Interviewer: A phenylalanine sits beside an arginine on a helix of our target, S-adenosylmethionine decarboxylase proenzyme from a Dehalococcoidia bacterium. The binder is an antibody Fv, numbered sequentially along each chain.

Target: MHLAIDGYGADSAKLSDETLVFRFLDEYPNVIGMTKVAAPQVYSYTGKVPDDWGVSGFVIIAESHISVHTFPDKGYLNIDIFSCNDFDISTSLDDVKAAFGVKGEVKTWTMDRSFDHATPREAYAGMVRERVFLSTARGSGDA

Starting design: VH: QVQLVQSGAELKKPGSSVKVSCKASGYISLFAAFNWVKQAPGQGLEWIGRIRPLSGDTHYNQDFKDKATLTVDKSTNTAYMELSSLRSEDTAVYYCARQDYQAFDDWGQGTLVTVSS VL: DIQMTQSPSTLSASVGDRVTITCKASENDDQRLSWYQQKPGKAPKLLIYGASNLETGVPSRFSGSGSGTDFTLTISSLQPDDFATYYCGQVKKFPSTFGQGTKVEVK

This is the structural model for those sequences.
Amino acid sequence: MHLAIDGYGADSAKLSDETLVFRFLDEYPNVIGMTKVAAPQVYSYTGKVPDDWGVSGFVIIAESHISVHTFPDKGYLNIDIFSCNDFDISTSLDDVKAAFGVKGEVKTWTMDRSFDHATPREAYAGMVRERVFLSTARGSGDA
Amino acid sequence: QVQLVQSGAELKKPGSSVKVSCKASGYISLFAAFNWVKQAPGQGLEWIGRIRPLSGDTHYNQDFKDKATLTVDKSTNTAYMELSSLRSEDTAVYYCARQDYQAFDDWGQGTLVTVSS
Amino acid sequence: DIQMTQSPSTLSASVGDRVTITCKASENDDQRLSWYQQKPGKAPKLLIYGASNLETGVPSRFSGSGSGTDFTLTISSLQPDDFATYYCGQVKKFPSTFGQGTKVEVK
Repeated sequence: MHLAIDGYGADSAKLSDETLVFRFLDEYPNVIGMTKVAAPQVYSYTGKVPDDWGVSGFVIIAESHISVHTFPDKGYLNIDIFSCNDFDISTSLDDVKAAFGVKGEVKTWTMDRSFDHATPREAYAGMVRERVFLSTARGSGDA
Repeated sequence: QVQLVQSGAELKKPGSSVKVSCKASGYISLFAAFNWVKQAPGQGLEWIGRIRPLSGDTHYNQDFKDKATLTVDKSTNTAYMELSSLRSEDTAVYYCARQDYQAFDDWGQGTLVTVSS
Repeated sequence: DIQMTQSPSTLSASVGDRVTITCKASENDDQRLSWYQQKPGKAPKLLIYGASNLETGVPSRFSGSGSGTDFTLTISSLQPDDFATYYCGQVKKFPSTFGQGTKVEVK
């Protein structure tokens, strides 16, 4: 199952907190019954315009990955949870809202990453989101 | 190391209520859960329910849904269980247990609640 | 609900014996099965999580095995400190459930 989450009206202090993002990625795999391959990697980034900055991170799990991108000045975050196994979507939404203080709208997409995608457009959209996540990740070794 | 310290023993009359506390100290993971477990005299372990401090999310054993109410104070890392309409069959040791992962990792020392006329 | 059935209910053993306790789940309990030790008047203590993973500080004479519905706790050489009641438990589905317990007592 692949769950994509866009959250709006999130707590700016929490969205800029690298330690919070790290703890989310470090701990959440266990909550949804997944096994980490390695410690999370978390980075601060700056985009092309002053407001486009935040914290990005990911964790590889034996079944797939979880990624987080925050935009503190915008009160916005996106999260991808990709797992070979099913997990409770409504619980995951509540956990994300509680962790990052999301008070506004929450948009979700679910995707079956099995063989027979419903349309080529849906398959392409899923690959693009995953590729963007992977291209922004930079390794830092565990201490 | 997480330590769970529970409130002291309680002697209660039938029909009353009791509120048991469980204070956690040490490192507590973001998604940790407090669980409550009943052990009647000479009996095994019976799960009552779980509360997650981060979200306030609760799950109750059906047998306890009208008996127990779980709450948590995030600022003090203290979980509470209130038992209502106490009867003699509620006499037991009540444990709190912390769940980070796939098990109940740490347990409080237990709270004896005795219900007698 | 996932029912957990332990066997035997009581086991008499001597120091040095190999002790085996079984736990059968009514449904597949992948990697959310755990084993606990409880001594009289004390809280339960986690021994094994995820069916086979030894908790930090637990002696290596304890081991867990099994998958699916059938699980085993083994004590390779029983010590005096190991006379206690043992429980299996699961946190895969609500309600969380425990086996009825296995009392290991002096022969």

How do they meet?

Designer: The first VH loop lies against the target's helical stretch around that phenylalanine, F24, and the second reaches target D95, A98 and A99. All structures and binding effects here come from computation, with nothing measured in a laboratory.

Interviewer: The first trial combines VH S29N, VH L30E and VL L33V. S29 rests against target E27. L30 contacts target L20, R23 and F24, and its backbone hydrogen-bonds to E27. L33 has no steady contact. What happens?

Designer: Predicted affinity falls, and no reliable pose emerges. A glutamate may be unwelcome beside hydrophobic L20 and F24 and acidic E27, but the substitutions are not separated.

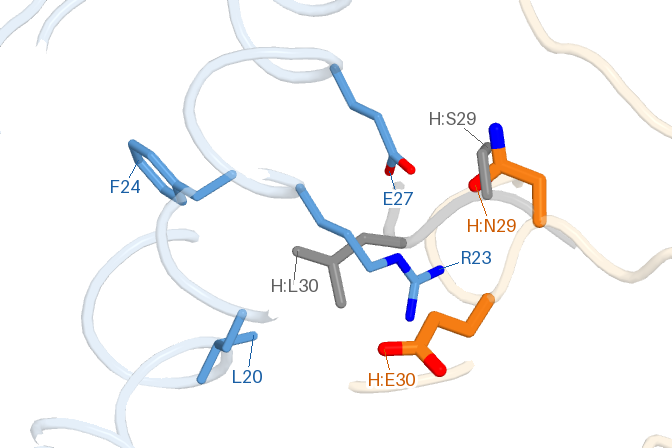
VH L30E and S29N, overlaid on the earlier pose near target L20, R23, F24 and E27, with old side chains gray, new ones orange and target residues blue. The close-ups each come from a single predicted structure, whose polar contacts are dashed; the text goes by what most predictions agree on, which may be fewer bonds.

Interviewer: What about VH L54F alone? The leucine lies against target A98 and A99.

Designer: It ranks worse, and the binder's placement becomes uncertain. Phenylalanine is still hydrophobic, so I suspect its larger, rigid ring fits poorly against those alanines.

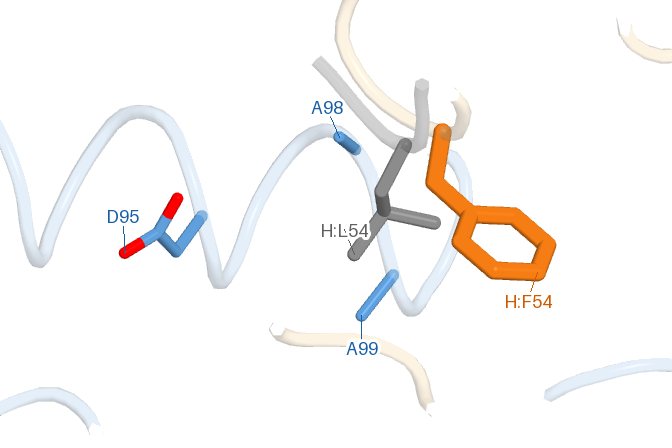
VH L54F, overlaid on the earlier pose near target D95, A98 and A99.

Interviewer: Next come VH Y27T, F31I and D100P. Y27 hydrogen-bonds to target E27, F31 nestles among target F24, E27, Y28, V31 and D95, and D100 has no steady partner.

Designer: The set is predicted to destabilize the complex, and gives no trustworthy pose. Losing two aromatic rings could shrink the contact surface, while proline could distort the third VH loop.

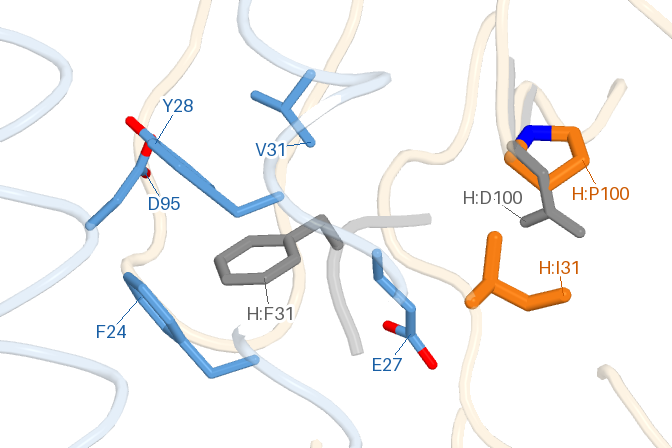
VH F31I and D100P, overlaid on the earlier pose near target F24, E27, Y28, V31 and D95.

Interviewer: And VH L30Y with F31Y? Both original residues touch target F24 and its neighbors.

Designer: That is a predicted loss, with the new contacts unresolved. Extra bulk at 30 or a hydroxyl at 31 may crowd this partly hydrophobic patch.

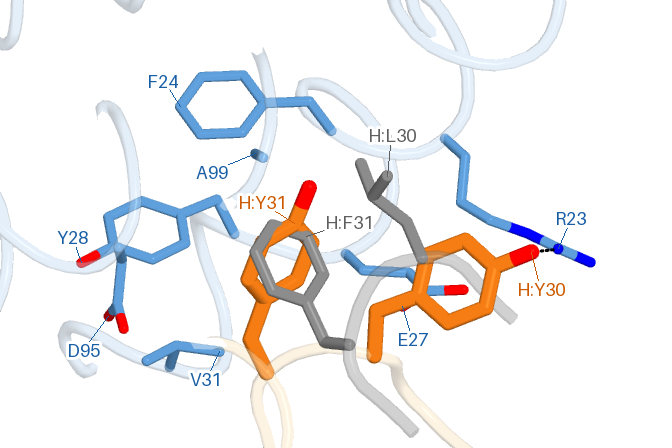
VH F31Y and L30Y near target R23, F24, E27, Y28, V31, D95 and A99.

Interviewer: Suppose VH F31Y comes with VH I28V and R52Y. Besides F31's packing, that involves I28's backbone hydrogen bond to target R23 and R52's salt bridge with target D95.

Designer: The combination is computed to be unfavorable, and its pose is uncertain. Tyrosine cannot replace arginine's positive charge, which is one plausible cost.

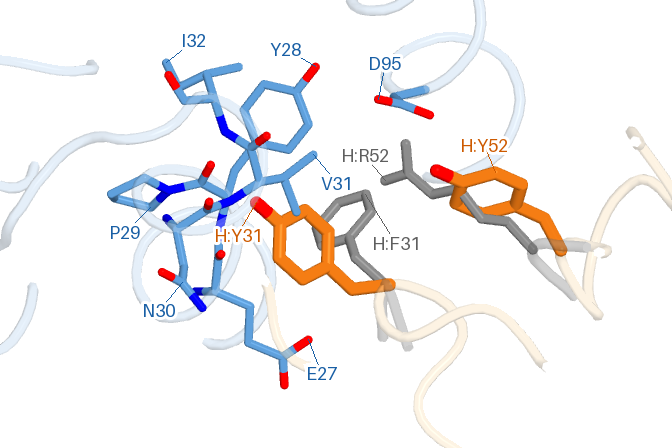
VH F31Y and R52Y, overlaid on the earlier pose near target E27 through I32 and D95.

Interviewer: How about VH I28F, F31R and Y101P? I28 bonds to target R23, F31 sits by target F24 and Y28, and Y101 touches target N30.

Designer: It ranks worse, with no dependable binding geometry. A charge among hydrophobic side chains could be costly, as could proline replacing a contacting ring.

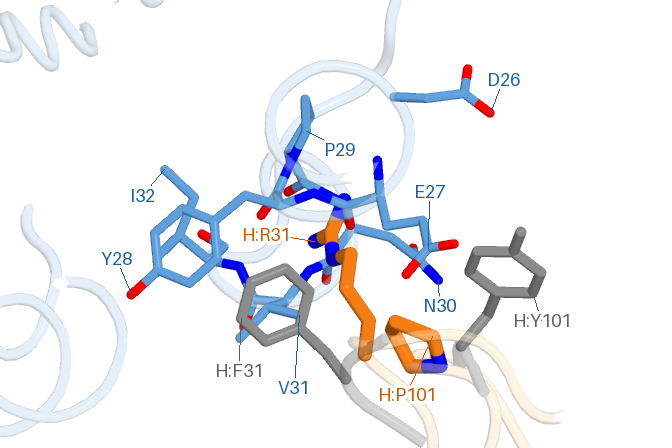
VH F31R and Y101P, overlaid on the earlier pose near target D26 through I32.

Interviewer: Now VH F31Y, R52K and Y101F, at the positions touching target F24, D95 and N30, respectively.

Designer: Predicted affinity falls, although each substitution is chemically conservative. The pose is too uncertain to show why. Every variant containing F31Y has lost ground, which casts suspicion on that hydroxyl without isolating it.

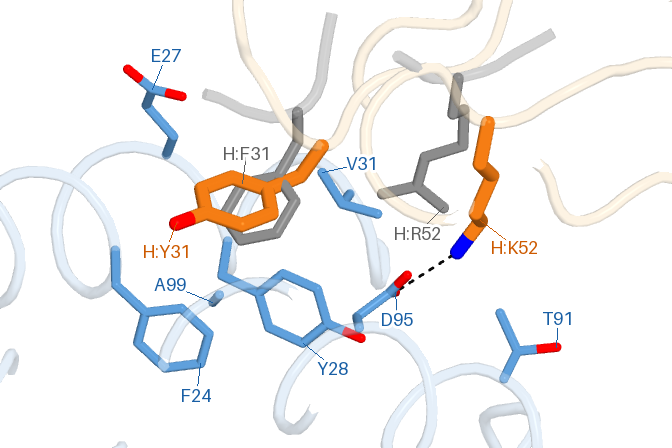
VH F31Y and R52K near target F24, E27, Y28, V31, T91, D95 and A99.

Interviewer: Take VH I28M, L30Y and D100E. I28 bonds to target R23, L30 covers target L20, R23 and F24, and D100 lacks a steady contact.

Designer: Another predicted loss without a credible pose, so the starting design remains the incumbent. L30Y recurs here, suggesting that a ring may not suit that position.

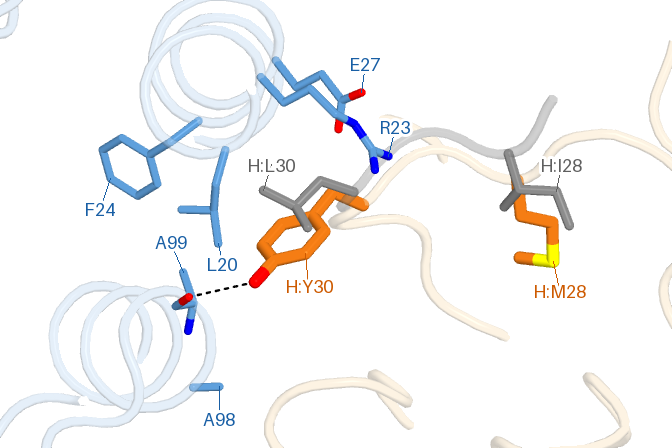
VH L30Y and I28M near target L20, R23, F24, E27, A98 and A99.

Interviewer: What of VH I28L and L30M, at those same contacts around target R23, plus VL E55Q, where the glutamate has no steady partner?

Designer: Together they are predicted to stabilize the complex, and all are carried forward. L28 only grazes R23, while M30 lies against it and keeps the backbone bond to target E27. VH Y101 gains contact with target G33, and VL Q55 makes no steady contact. Flexible, nonpolar methionine may suit this surface, though the credit cannot be divided.

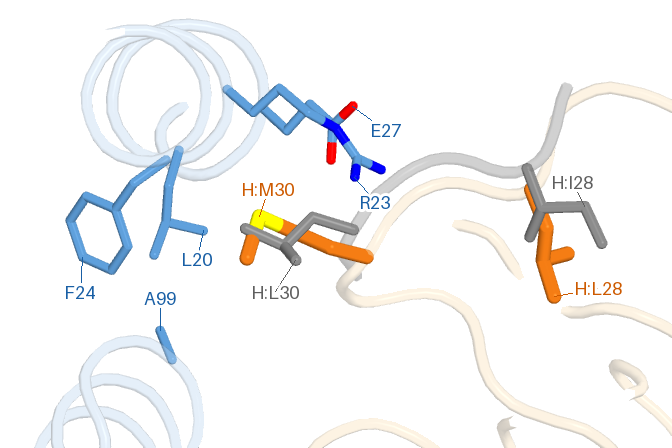
VH L30M and I28L near target L20, R23, F24, E27 and A99.

Interviewer: Then VH D57K alone. The aspartate has no lasting contact with the target.

Designer: Predicted affinity rises, making this the incumbent. K57 hydrogen-bonds to target S90 and forms a salt bridge with target D94. A long, positive side chain probably reaches an acidic patch that the short, negative one could not use.

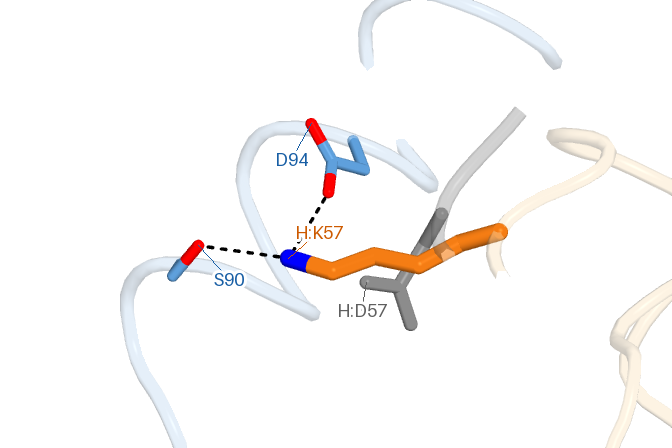
VH D57K near target S90 and D94.

Interviewer: Next are VH S29N, VH R52K and VL V91T. In the incumbent, S29 hydrogen-bonds to target E27, R52 pairs with target D95, and V91 has no steady contact.

Designer: This ranks better, and all three stay. N29 rests on E27 and hydrogen-bonds to its backbone, K52 preserves the salt bridge, and T91 finds no steady partner. VH F31 gains target A99 but loses E27, VH Y27 loses a hydrogen bond to target R23, and VH Y101 leaves target N30. The loops may be settling into a better fit. S29N and R52K both appeared in losing sets, so a group's result cannot condemn each member.

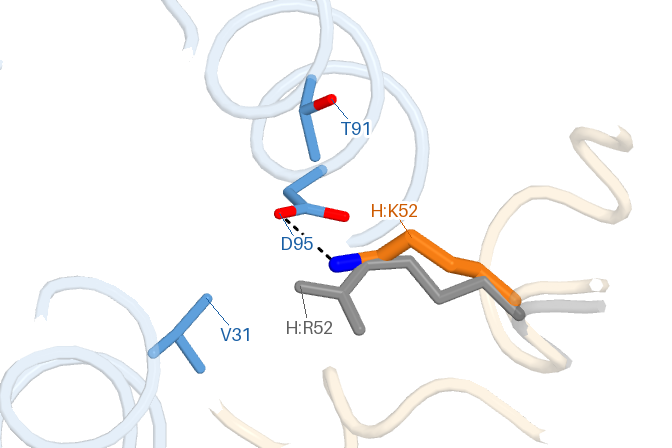
VH R52K near target V31, T91 and D95.

Interviewer: How do VH D100E and VL K93P fare? D100 now just brushes target N30 and V31, and K93 has no steady contact.

Designer: They bring a predicted gain and join the incumbent. E100 brushes the same residues, and P93 makes no steady contact, so the contacts do not explain it.

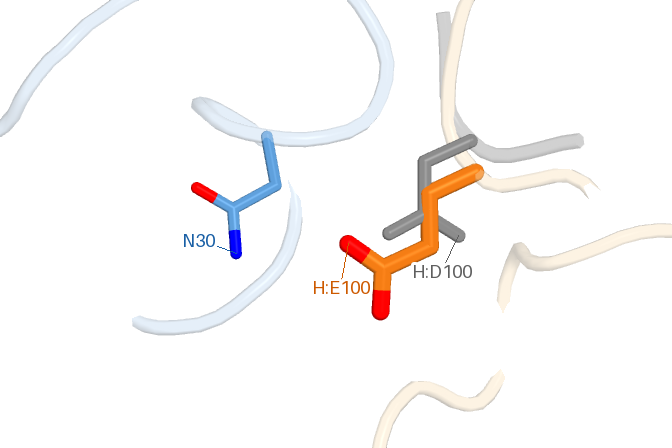
VH D100E near target N30.

Interviewer: Consider VH A32F, VH E100D and VL F94Y. Only E100 touches the target, lightly, at N30 and V31.

Designer: Predicted affinity is essentially unchanged, and the incumbent stands. D100 keeps that light touch, while F32 and Y94 make no steady contact. VL K92 gains contact and a salt bridge with target D88, so an added ion pair need not bring a net benefit.

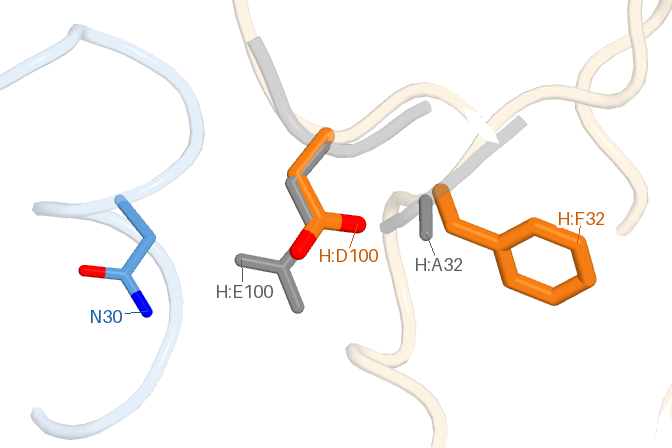
VH E100D and A32F near target N30.

Interviewer: And VH L28G with K52V? L28's backbone bonds to target R23, while K52 lies on target T91 and pairs with D95.

Designer: That is a large predicted loss. G28 keeps the backbone bond, but V52 has no steady contact, and VH Y101 shifts from target I32 to N30. Losing the salt bridge is the likeliest cause, although glycine may also loosen the first loop.

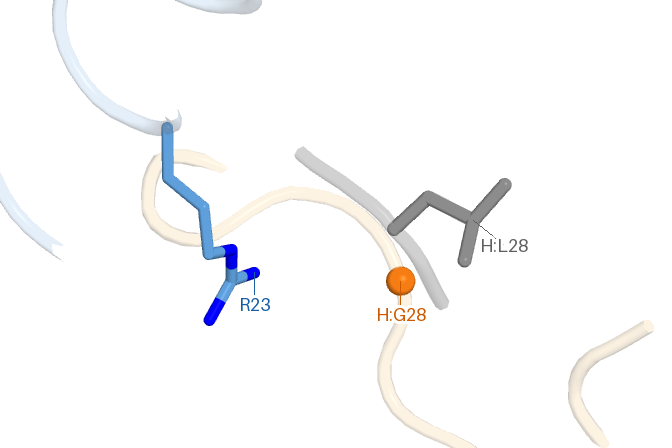
VH L28G near target R23.

Interviewer: What about VH L54Q alone, replacing the leucine against target A98 and A99?

Designer: It is computed to be strongly unfavorable. Q54 touches only A98, and VH M30 loses target L20. VL K92 forms a salt bridge with target D88, but that does not compensate. A polar amide probably covers the alanine methyl groups poorly. Alongside L54F, this suggests that both shape and hydrophobicity matter here.

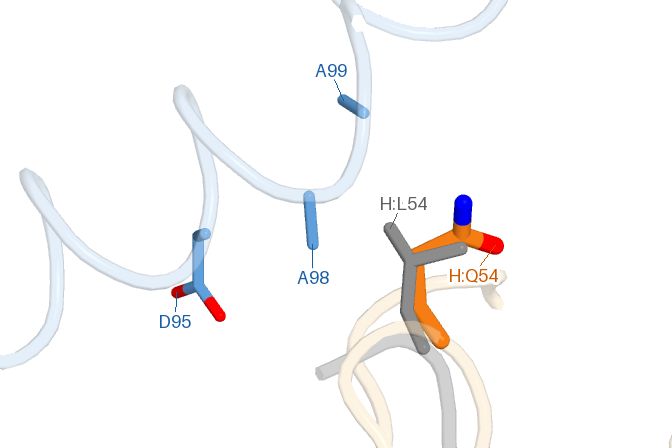
VH L54Q near target D95, A98 and A99.

Interviewer: Which design comes out best overall?

Designer: The one carrying VH I28L, S29N, L30M, R52K, D57K and D100E, with VL E55Q, V91T and K93P. It ranks far better than the start, with a confidently predicted interface.

Final design: VH: QVQLVQSGAELKKPGSSVKVSCKASGYLNMFAAFNWVKQAPGQGLEWIGRIKPLSGKTHYNQDFKDKATLTVDKSTNTAYMELSSLRSEDTAVYYCARQEYQAFDDWGQGTLVTVSS VL: DIQMTQSPSTLSASVGDRVTITCKASENDDQRLSWYQQKPGKAPKLLIYGASNLQTGVPSRFSGSGSGTDFTLTISSLQPDDFATYYCGQTKPFPSTFGQGTKVEVK

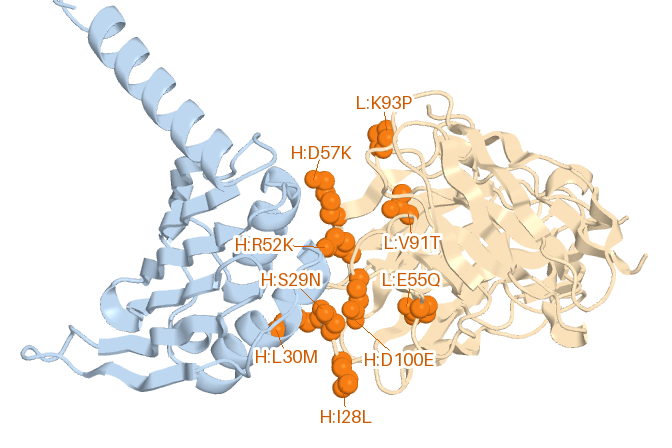
The whole final complex, with the target pale blue, the binder pale orange and side chains that differ from the start as orange spheres.

Interviewer: So what does this target want from a binder?

Designer: The predictions favor a hydrophobic center flanked by positive charges, all supplied by VH. At the center, M30 covers target L20 and R23, F31 meets target F24, Y28, V31, D95 and A99, and L54 covers target A98 and A99. K52 and K57 pair with target D95 and D94, respectively. The backbones of VH 28 and 30 hydrogen-bond to target R23 and E27, while VH N29 bonds to E27's backbone and VH Y101 rests on target I32 and G33.

The clearest guidance, from single substitutions, is to put lysine at VH 57 and keep leucine at VH 54, avoiding an aromatic ring or polar amide there. More tentatively, since these substitutions came in groups, the predictions argue against removing the positive charge at VH 52, replacing VH F31, or putting glutamate or tyrosine at VH 30.